Mutations in a nanobody against a bacterial WYL domain-containing protein

The target is a WYL domain-containing protein from bacteria: MHNILHDSVDVLATFADRRVRPLHMRWNDRNYTIKNVNLVHTAREGQKKIFYFSVSDIANYFKLRLDSETLEWHLVEVYSS

The starting nanobody, numbered sequentially rather than by an antibody scheme, is: EVQLVESGGGVVQPGGSLRLSCAASGFTISSFPMYWYRQAAGIERELIASITGSGRTFYVDSVKGRFTISRDNSENTMYLQMNSLRAEDTGLYYCAKVTAREDDSGYVVLKVNYWGQGTLVTVSS

The two are predicted to dock like this:
Amino acid sequence: MHNILHDSVDVLATFADRRVRPLHMRWNDRNYTIKNVNLVHTAREGQKKIFYFSVSDIANYFKLRLDSETLEWHLVEVYSS
Amino acid sequence: EVQLVESGGGVVQPGGSLRLSCAASGFTISSFPMYWYRQAAGIERELIASITGSGRTFYVDSVKGRFTISRDNSENTMYLQMNSLRAEDTGLYYCAKVTAREDDSGYVVLKVNYWGQGTLVTVSS
């Protein structure tokens, strides 16, 4: 199933080398361990820069949106089998 | 002009408590993530806690369970409640406003845009 949405999510990310790498997310009271970061790309929405992280666990692909200024995460796409 | 002013540091015995304040001006604190860093003598500043605009919090393991970050949006002020203080907690404490950017290699990295002046916490043994 492929869903397009804009849900706030809790993302645990590493900051160890100042690099942002999502490791876990919590969405709809479920926890997901991110196994892979498959793609990171940048877009602009008006004057602000947005980072998109295409990530996966065992069964799902998620597209995460990171606002570069607020550092808030949103789940914008879900693809599951 | 963005300004961050820390206060509340002092000298405390091990096991004691302190509450730090970070008063912000030039922006609305609830619209942006805010960070606490600390710096021991001879060591780089290290992230210890953060709070998102929506109020979600993160703590590094060394302070988890002892420190609590919060804010008062009507006062445009962030707080760090420090309990069960230890000698290794001694250092300068800074609040910071941070954004994400790309580095030269294309990785997404955090950048501190504004620091406060720091407030000193001394835990005497």

Every structure and outcome here comes from computation, and none is measured at the bench.

Design 1. We begin with p.Ser54Gly in the nanobody's CDR2, and it ranks level with the starting design, our first parent. Ser54 hydrogen-bonds through its backbone to the target's Glu72, whereas glycine only grazes that residue. Elsewhere, the binder's Asp103 gains a salt bridge to the target's Arg19, which may offset the loss. We keep the parent.

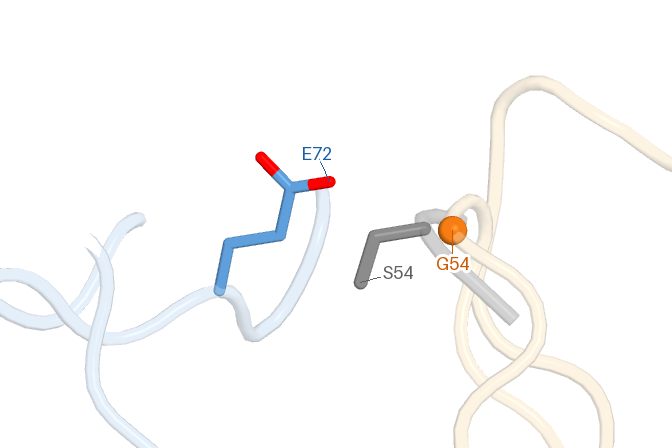
The p.Ser54Gly mutation beside target Glu72, with the old side chain in gray, the new residue in orange and the target in blue. Throughout, dashed lines are the polar contacts of just the one model drawn; the text goes by what most predictions agree on, which may be fewer bonds.

Design 2. In CDR3, p.Glu102Asn leaves predicted binding about the same. The glutamate hydrogen-bonds to Thr42 and rests against Phe51, both on strands of the target. The shorter, neutral asparagine keeps only the contact with Phe51, suggesting that the hydrogen bond adds little. The mutation is not carried forward.

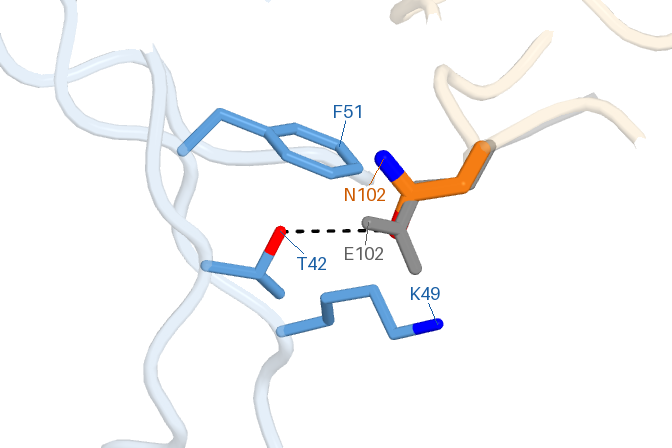
The p.Glu102Asn mutation with target Thr42, Lys49 and Phe51.

Design 3. Farther along CDR3, p.Leu110Gly ranks far worse than the parent. Leu110 nestles against the target's Phe15, Val20 and Leu71 while its backbone pairs with that of Arg18. The variant cannot be placed reliably on the target, so we have no new contacts to read. Glycine removes the whole hydrophobic side chain and makes the backbone more flexible, and either effect could unsettle this part of the loop.

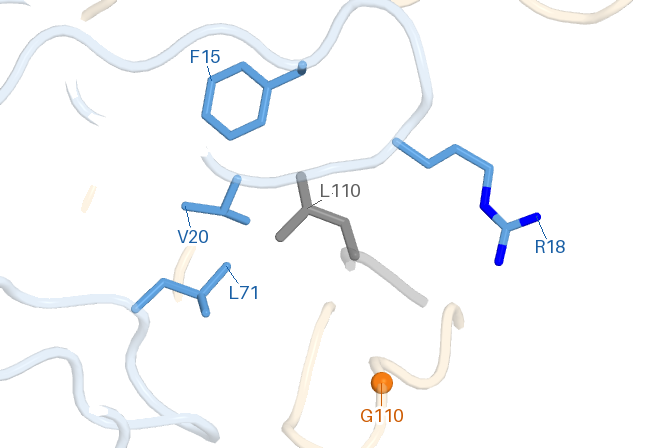
The p.Leu110Gly variant laid onto the parent's pose, with target Phe15, Arg18, Val20 and Leu71.

Design 4. At the same position we try p.Leu110Phe, and predicted binding is weaker. Again, no dependable binding arrangement emerges. Phenylalanine is hydrophobic like leucine, so greasiness alone seems insufficient; its broad, rigid ring may fit poorly among the target's Phe15, Val20 and Leu71. Leucine stays.

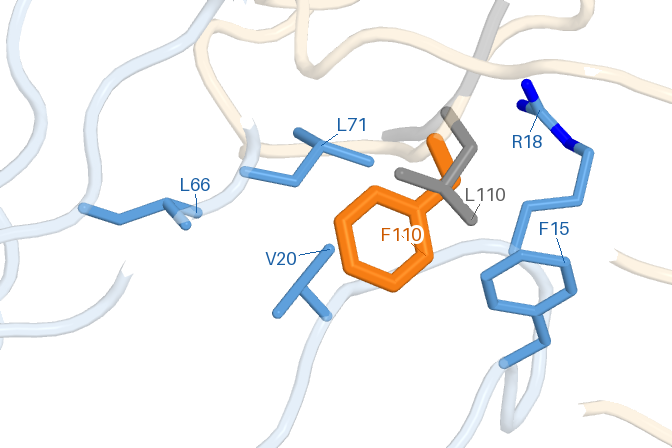
The p.Leu110Phe mutation with target Phe15, Arg18, Val20, Leu66 and Leu71.

Design 5. The CDR3 pair p.Glu102Leu and p.Val108Leu is computed to be strongly unfavorable. In the parent, Glu102 meets the target's Thr42 and Phe51, while Val108 pairs its backbone with the target's Val20 and tucks against Val20, Phe51 and Phe53. The variant's position on the target is uncertain. Since position 102 has already accepted asparagine, we might suspect crowding by the larger side chain at 108, but this design cannot separate the mutations. Both are dropped.

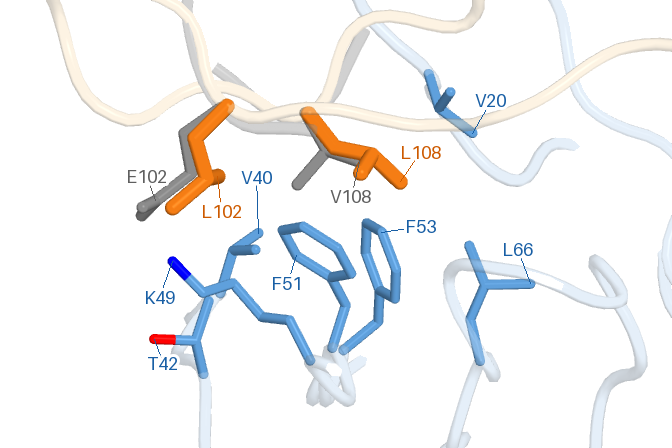
The p.Val108Leu and p.Glu102Leu mutations with target Val20, Val40, Thr42, Lys49, Phe51, Phe53 and Leu66.

Design 6. With p.Phe58Lys in CDR2, the nanobody is predicted to bind more tightly, and this becomes the parent. Phe58 lies against the target's Leu12, whereas lysine only brushes the strand formed by Val11, Leu12 and Ala13. These contacts do not explain the gain. One possibility is that a flexible, polar side chain suits this stretch of the target better than an aromatic ring does.

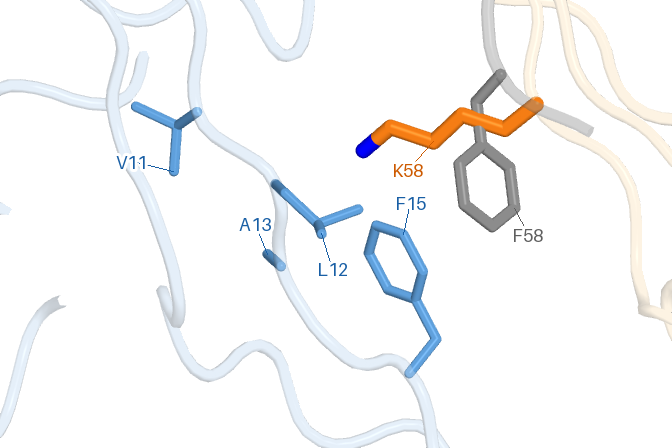
The p.Phe58Lys mutation with target Val11, Leu12, Ala13 and Phe15.

Design 7. Next come p.Ser54Lys in CDR2 and p.Arg101Thr in CDR3, and together they rank better. In the current parent Ser54 has no lasting contact, but lysine lies against the target's Glu72, bringing a positive side chain to an acidic one. Position 101 just skims the target's Phe51 as either arginine or threonine. Meanwhile the binder's Lys58 settles against the target's Phe15, and its Thr99 loses contact with the target's Glu69. Charge matching is a plausible explanation, though neither mutation is tested alone. Both pass into the new parent.

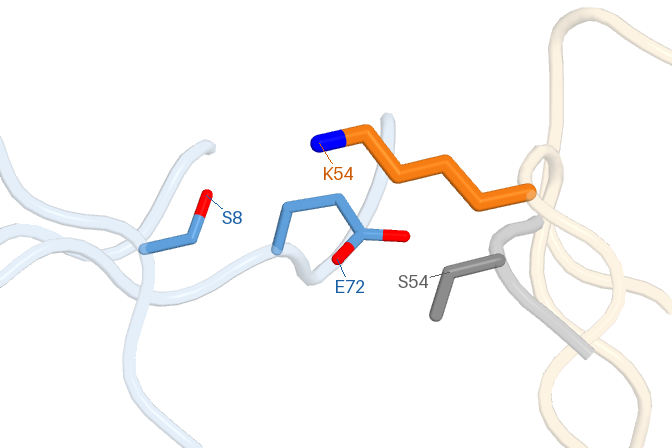
The p.Ser54Lys mutation with target Ser8 and Glu72.

Design 8. Back in CDR3, p.Val108Phe makes predicted binding much weaker. Valine fits against the target's Val20, Phe51 and Phe53, with its backbone hydrogen-bonded to that of Val20. With phenylalanine, we get no trustworthy model of the complex. The likely reading is that the backbone pairing holds this side chain in a space too small for a ring, and such crowding would also fit the leucine in design 5. We retain valine.

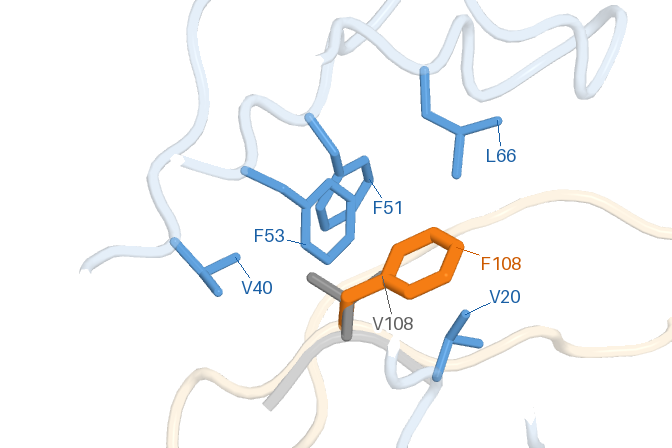
The p.Val108Phe mutation with target Val20, Val40, Phe51, Phe53 and Leu66.

Design 9. Turning to CDR1, we find that p.Phe32Tyr is computed to be neutral. Either ring leans on Glu69, in a loop of the target. Tyrosine's extra hydroxyl picks up no hydrogen bond across the interface, so the two residues appear to do the same job. The parent is unchanged.

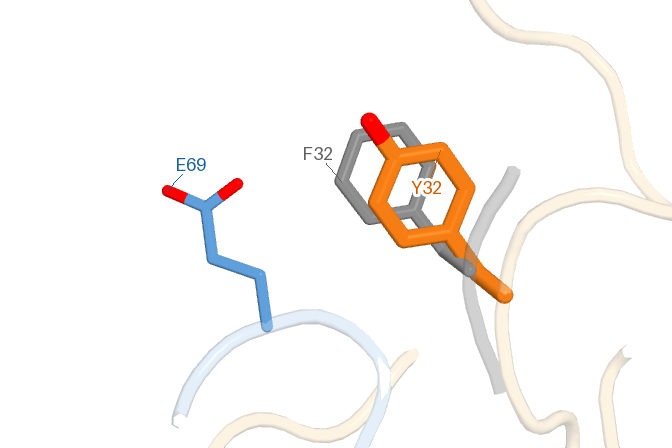
The p.Phe32Tyr mutation beside target Glu69.

Design 10. One residue along, p.Pro33Ala is computed to be favorable. Proline sits against the target's Thr70 and Leu71. Alanine keeps the Leu71 contact and adds a hydrogen bond between its own backbone and that of Glu69. Remember that proline has no amide hydrogen to donate and restricts the chain's shape, so replacing it plausibly allows this pairing. CDR2 engages further too: Gly53 bonds backbone to backbone with the target's Thr70, while the target's Glu72 gains packing from Thr52 and a hydrogen bond from the Lys54 backbone. This design is now the parent.

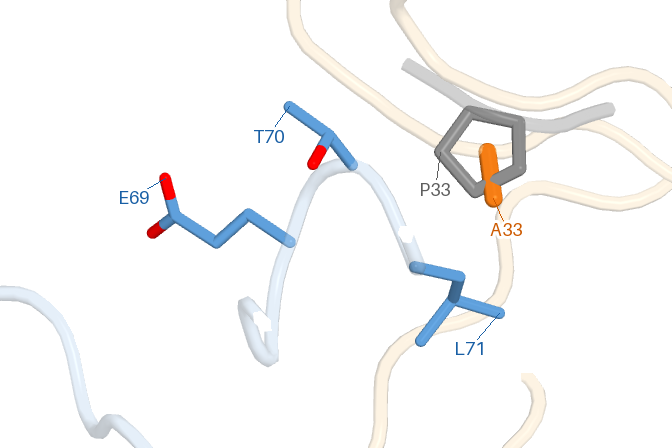
The p.Pro33Ala mutation with target Glu69, Thr70 and Leu71.

Design 11. Combining p.Arg56Ser and p.Tyr59Trp in CDR2 leaves the ranking essentially where it is. Arg56 hydrogen-bonds to the target's Ser8 and forms salt bridges with Asp10 and Glu72, and serine gives all of that up. Position 59 makes no consistent contact with either ring. The contacts do not explain why the loss costs so little. Salt bridges may barely repay the cost of shedding water here, or tryptophan may compensate indirectly. Neither mutation is kept.

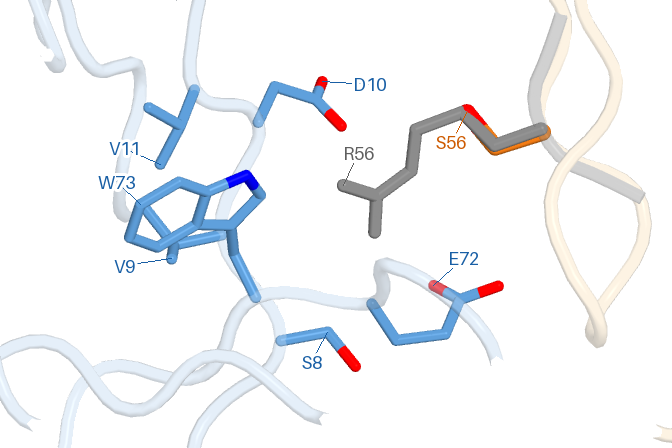
The p.Arg56Ser mutation with target Ser8, Val9, Asp10, Val11, Glu72 and Trp73.

Design 12. With p.Glu102Ile in CDR3, the nanobody is predicted to bind about as tightly as the parent. By now Glu102 has a salt bridge to the target's Lys49, alongside its hydrogen bond to Thr42 and its packing against Phe51. Isoleucine preserves only the packing, and the binder's Val109 also slips off the target's Arg19. As with asparagine, the polar contacts look dispensable. We stay with the parent.

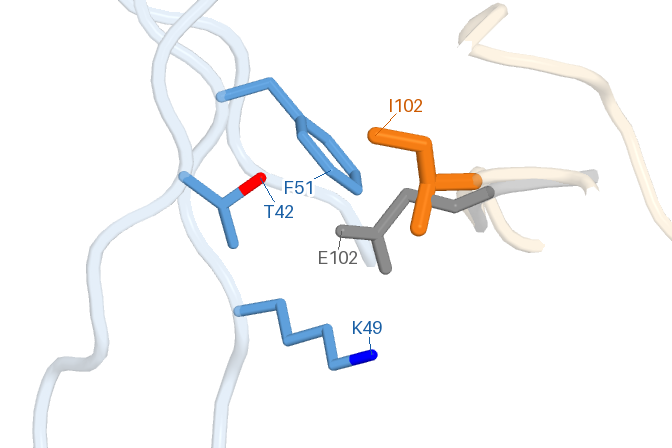
The p.Glu102Ile mutation with target Thr42, Lys49 and Phe51.

Design 13. Here p.Gly53Ala in CDR2 accompanies p.Leu110Val in CDR3, and the pair ties with the parent. Valine keeps the backbone bond to the target's Arg18 but loses leucine's packing against Val20 and Leu71. Ala53 keeps its backbone bond to the target's Thr70 and now packs there as well. The binder's Thr52 also reaches the target's Leu71, and its Asp103 forms a salt bridge with the target's Arg19. A smaller aliphatic residue may suffice at 110, or these gains may hide a cost. Neither mutation goes forward.

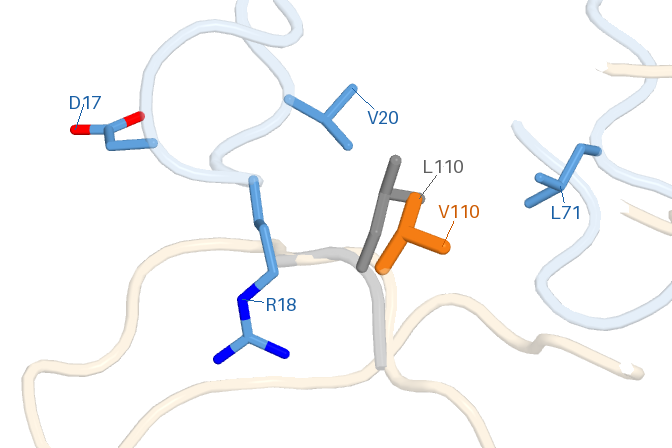
The p.Leu110Val mutation with target Asp17, Arg18, Val20 and Leu71.

Design 14. Within CDR3, p.Thr99His together with p.Leu110Asp ranks far worse. Thr99 rests on the target's Glu69 in this parent, whereas histidine makes only glancing contact with Ser68 and Leu71. Asp110 still hydrogen-bonds to the target's Arg18, but the packing against Val20 and Leu71 is gone. Hydrogen bonds from the binder's Lys58 to the target's Val11 backbone, and from its Glu102 to the target's Thr42, also disappear. Putting a charge against a hydrophobic patch is probably costly, although histidine may share the blame. We discard both.

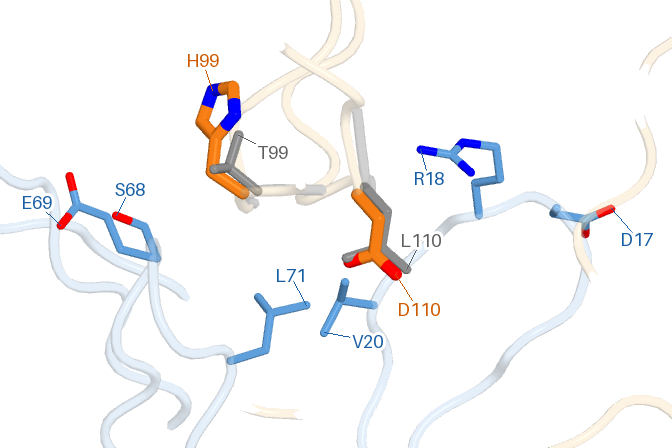
The p.Leu110Asp and p.Thr99His mutations with target Asp17, Arg18, Val20, Ser68, Glu69 and Leu71.

Design 15. The CDR3 mutation p.Thr101Ile makes no appreciable difference to predicted binding. Threonine is only just within reach of the target's Lys49 and Phe51, and isoleucine merely grazes Phe51, so its added hydrophobic surface seems to find little to cover. The neighboring Glu102 loses its polar links to the target's Thr42 and Lys49, again at no evident cost. Threonine remains.

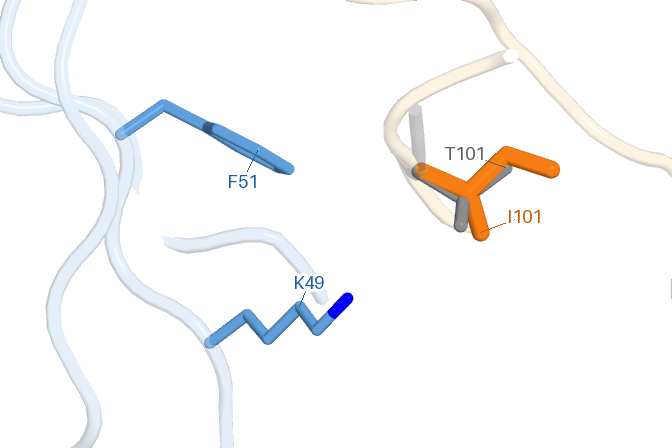
The p.Thr101Ile mutation with target Lys49 and Phe51.

Design 16. Next door, p.Glu102Ala ranks about even with the parent. Alanine cannot reproduce glutamate's hydrogen bond to the target's Thr42 or its salt bridge to Lys49, yet it still touches Phe51. Asparagine, isoleucine and alanine all keep that contact and all fare alike, which suggests that this position asks little of its side chain. The parent keeps glutamate.

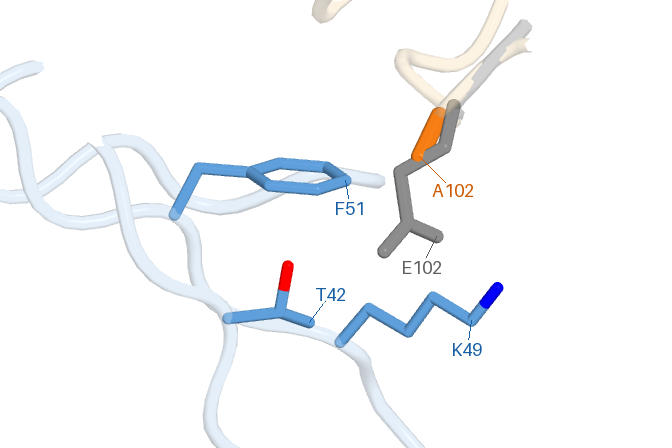
The p.Glu102Ala mutation with target Thr42, Lys49 and Phe51.

Design 17. In CDR1, p.Ser31Arg is computed to be neither favorable nor unfavorable. Serine and arginine both sit at the fringe of the target's Glu69 and Thr70, and no salt bridge forms. Elsewhere the binder's Val109 loses its packing against the target's Arg19. Simply placing a positive charge near an acidic residue does not appear to be enough, and the parent stands.

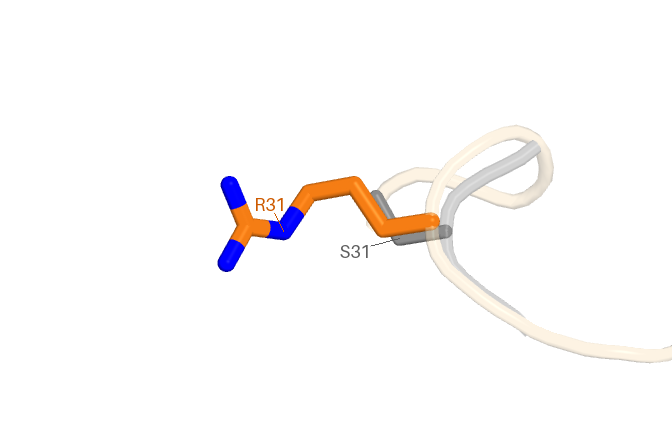
The p.Ser31Arg mutation, with no target residue close enough to be drawn.

The best design overall is design 10, which carries p.Pro33Ala, p.Ser54Lys, p.Phe58Lys and p.Arg101Thr. It ranks far better than the start, and its interface is predicted with confidence. Its sequence is: EVQLVESGGGVVQPGGSLRLSCAASGFTISSFAMYWYRQAAGIERELIASITGKGRTKYVDSVKGRFTISRDNSENTMYLQMNSLRAEDTGLYYCAKVTATEDDSGYVVLKVNYWGQGTLVTVSS

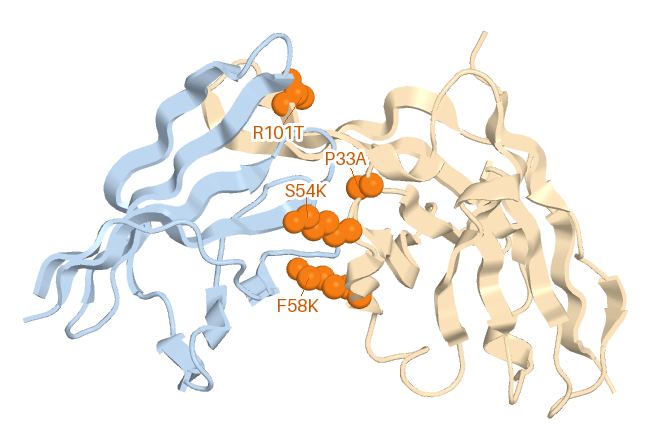
The whole final complex, with the target in pale blue, the binder in pale orange and the side chains that differ from the start as orange spheres.

So what does this target want from a binder? In CDR3, the predictions favor backbone pairing with the target's Arg18 and Val20, supported by modestly sized aliphatic side chains. That means valine at binder position 108, against the target's Val20, Phe51 and Phe53, and leucine at 110, against Val20 and Leu71. Valine is tolerated at 110, at least alongside alanine at 53.

Along the target's stretch from Ser68 to Glu72, the favored design makes backbone hydrogen bonds through binder residues 33, 53, 54 and 100, with alanine preferred to proline at 33. Lysine is preferred to phenylalanine at 58, where it ultimately bonds to the target's Val11 backbone, and the binder's Lys54 and Thr101 are favored as a pair. There is latitude at binder positions 31, 32 and 102, and possibly at 56, despite its salt bridges.

The predictions argue against phenylalanine at 108 or 110 and glycine at 110. Leucine at 108 and aspartate at 110 are probably best avoided too, although each appears only in combination with another mutation.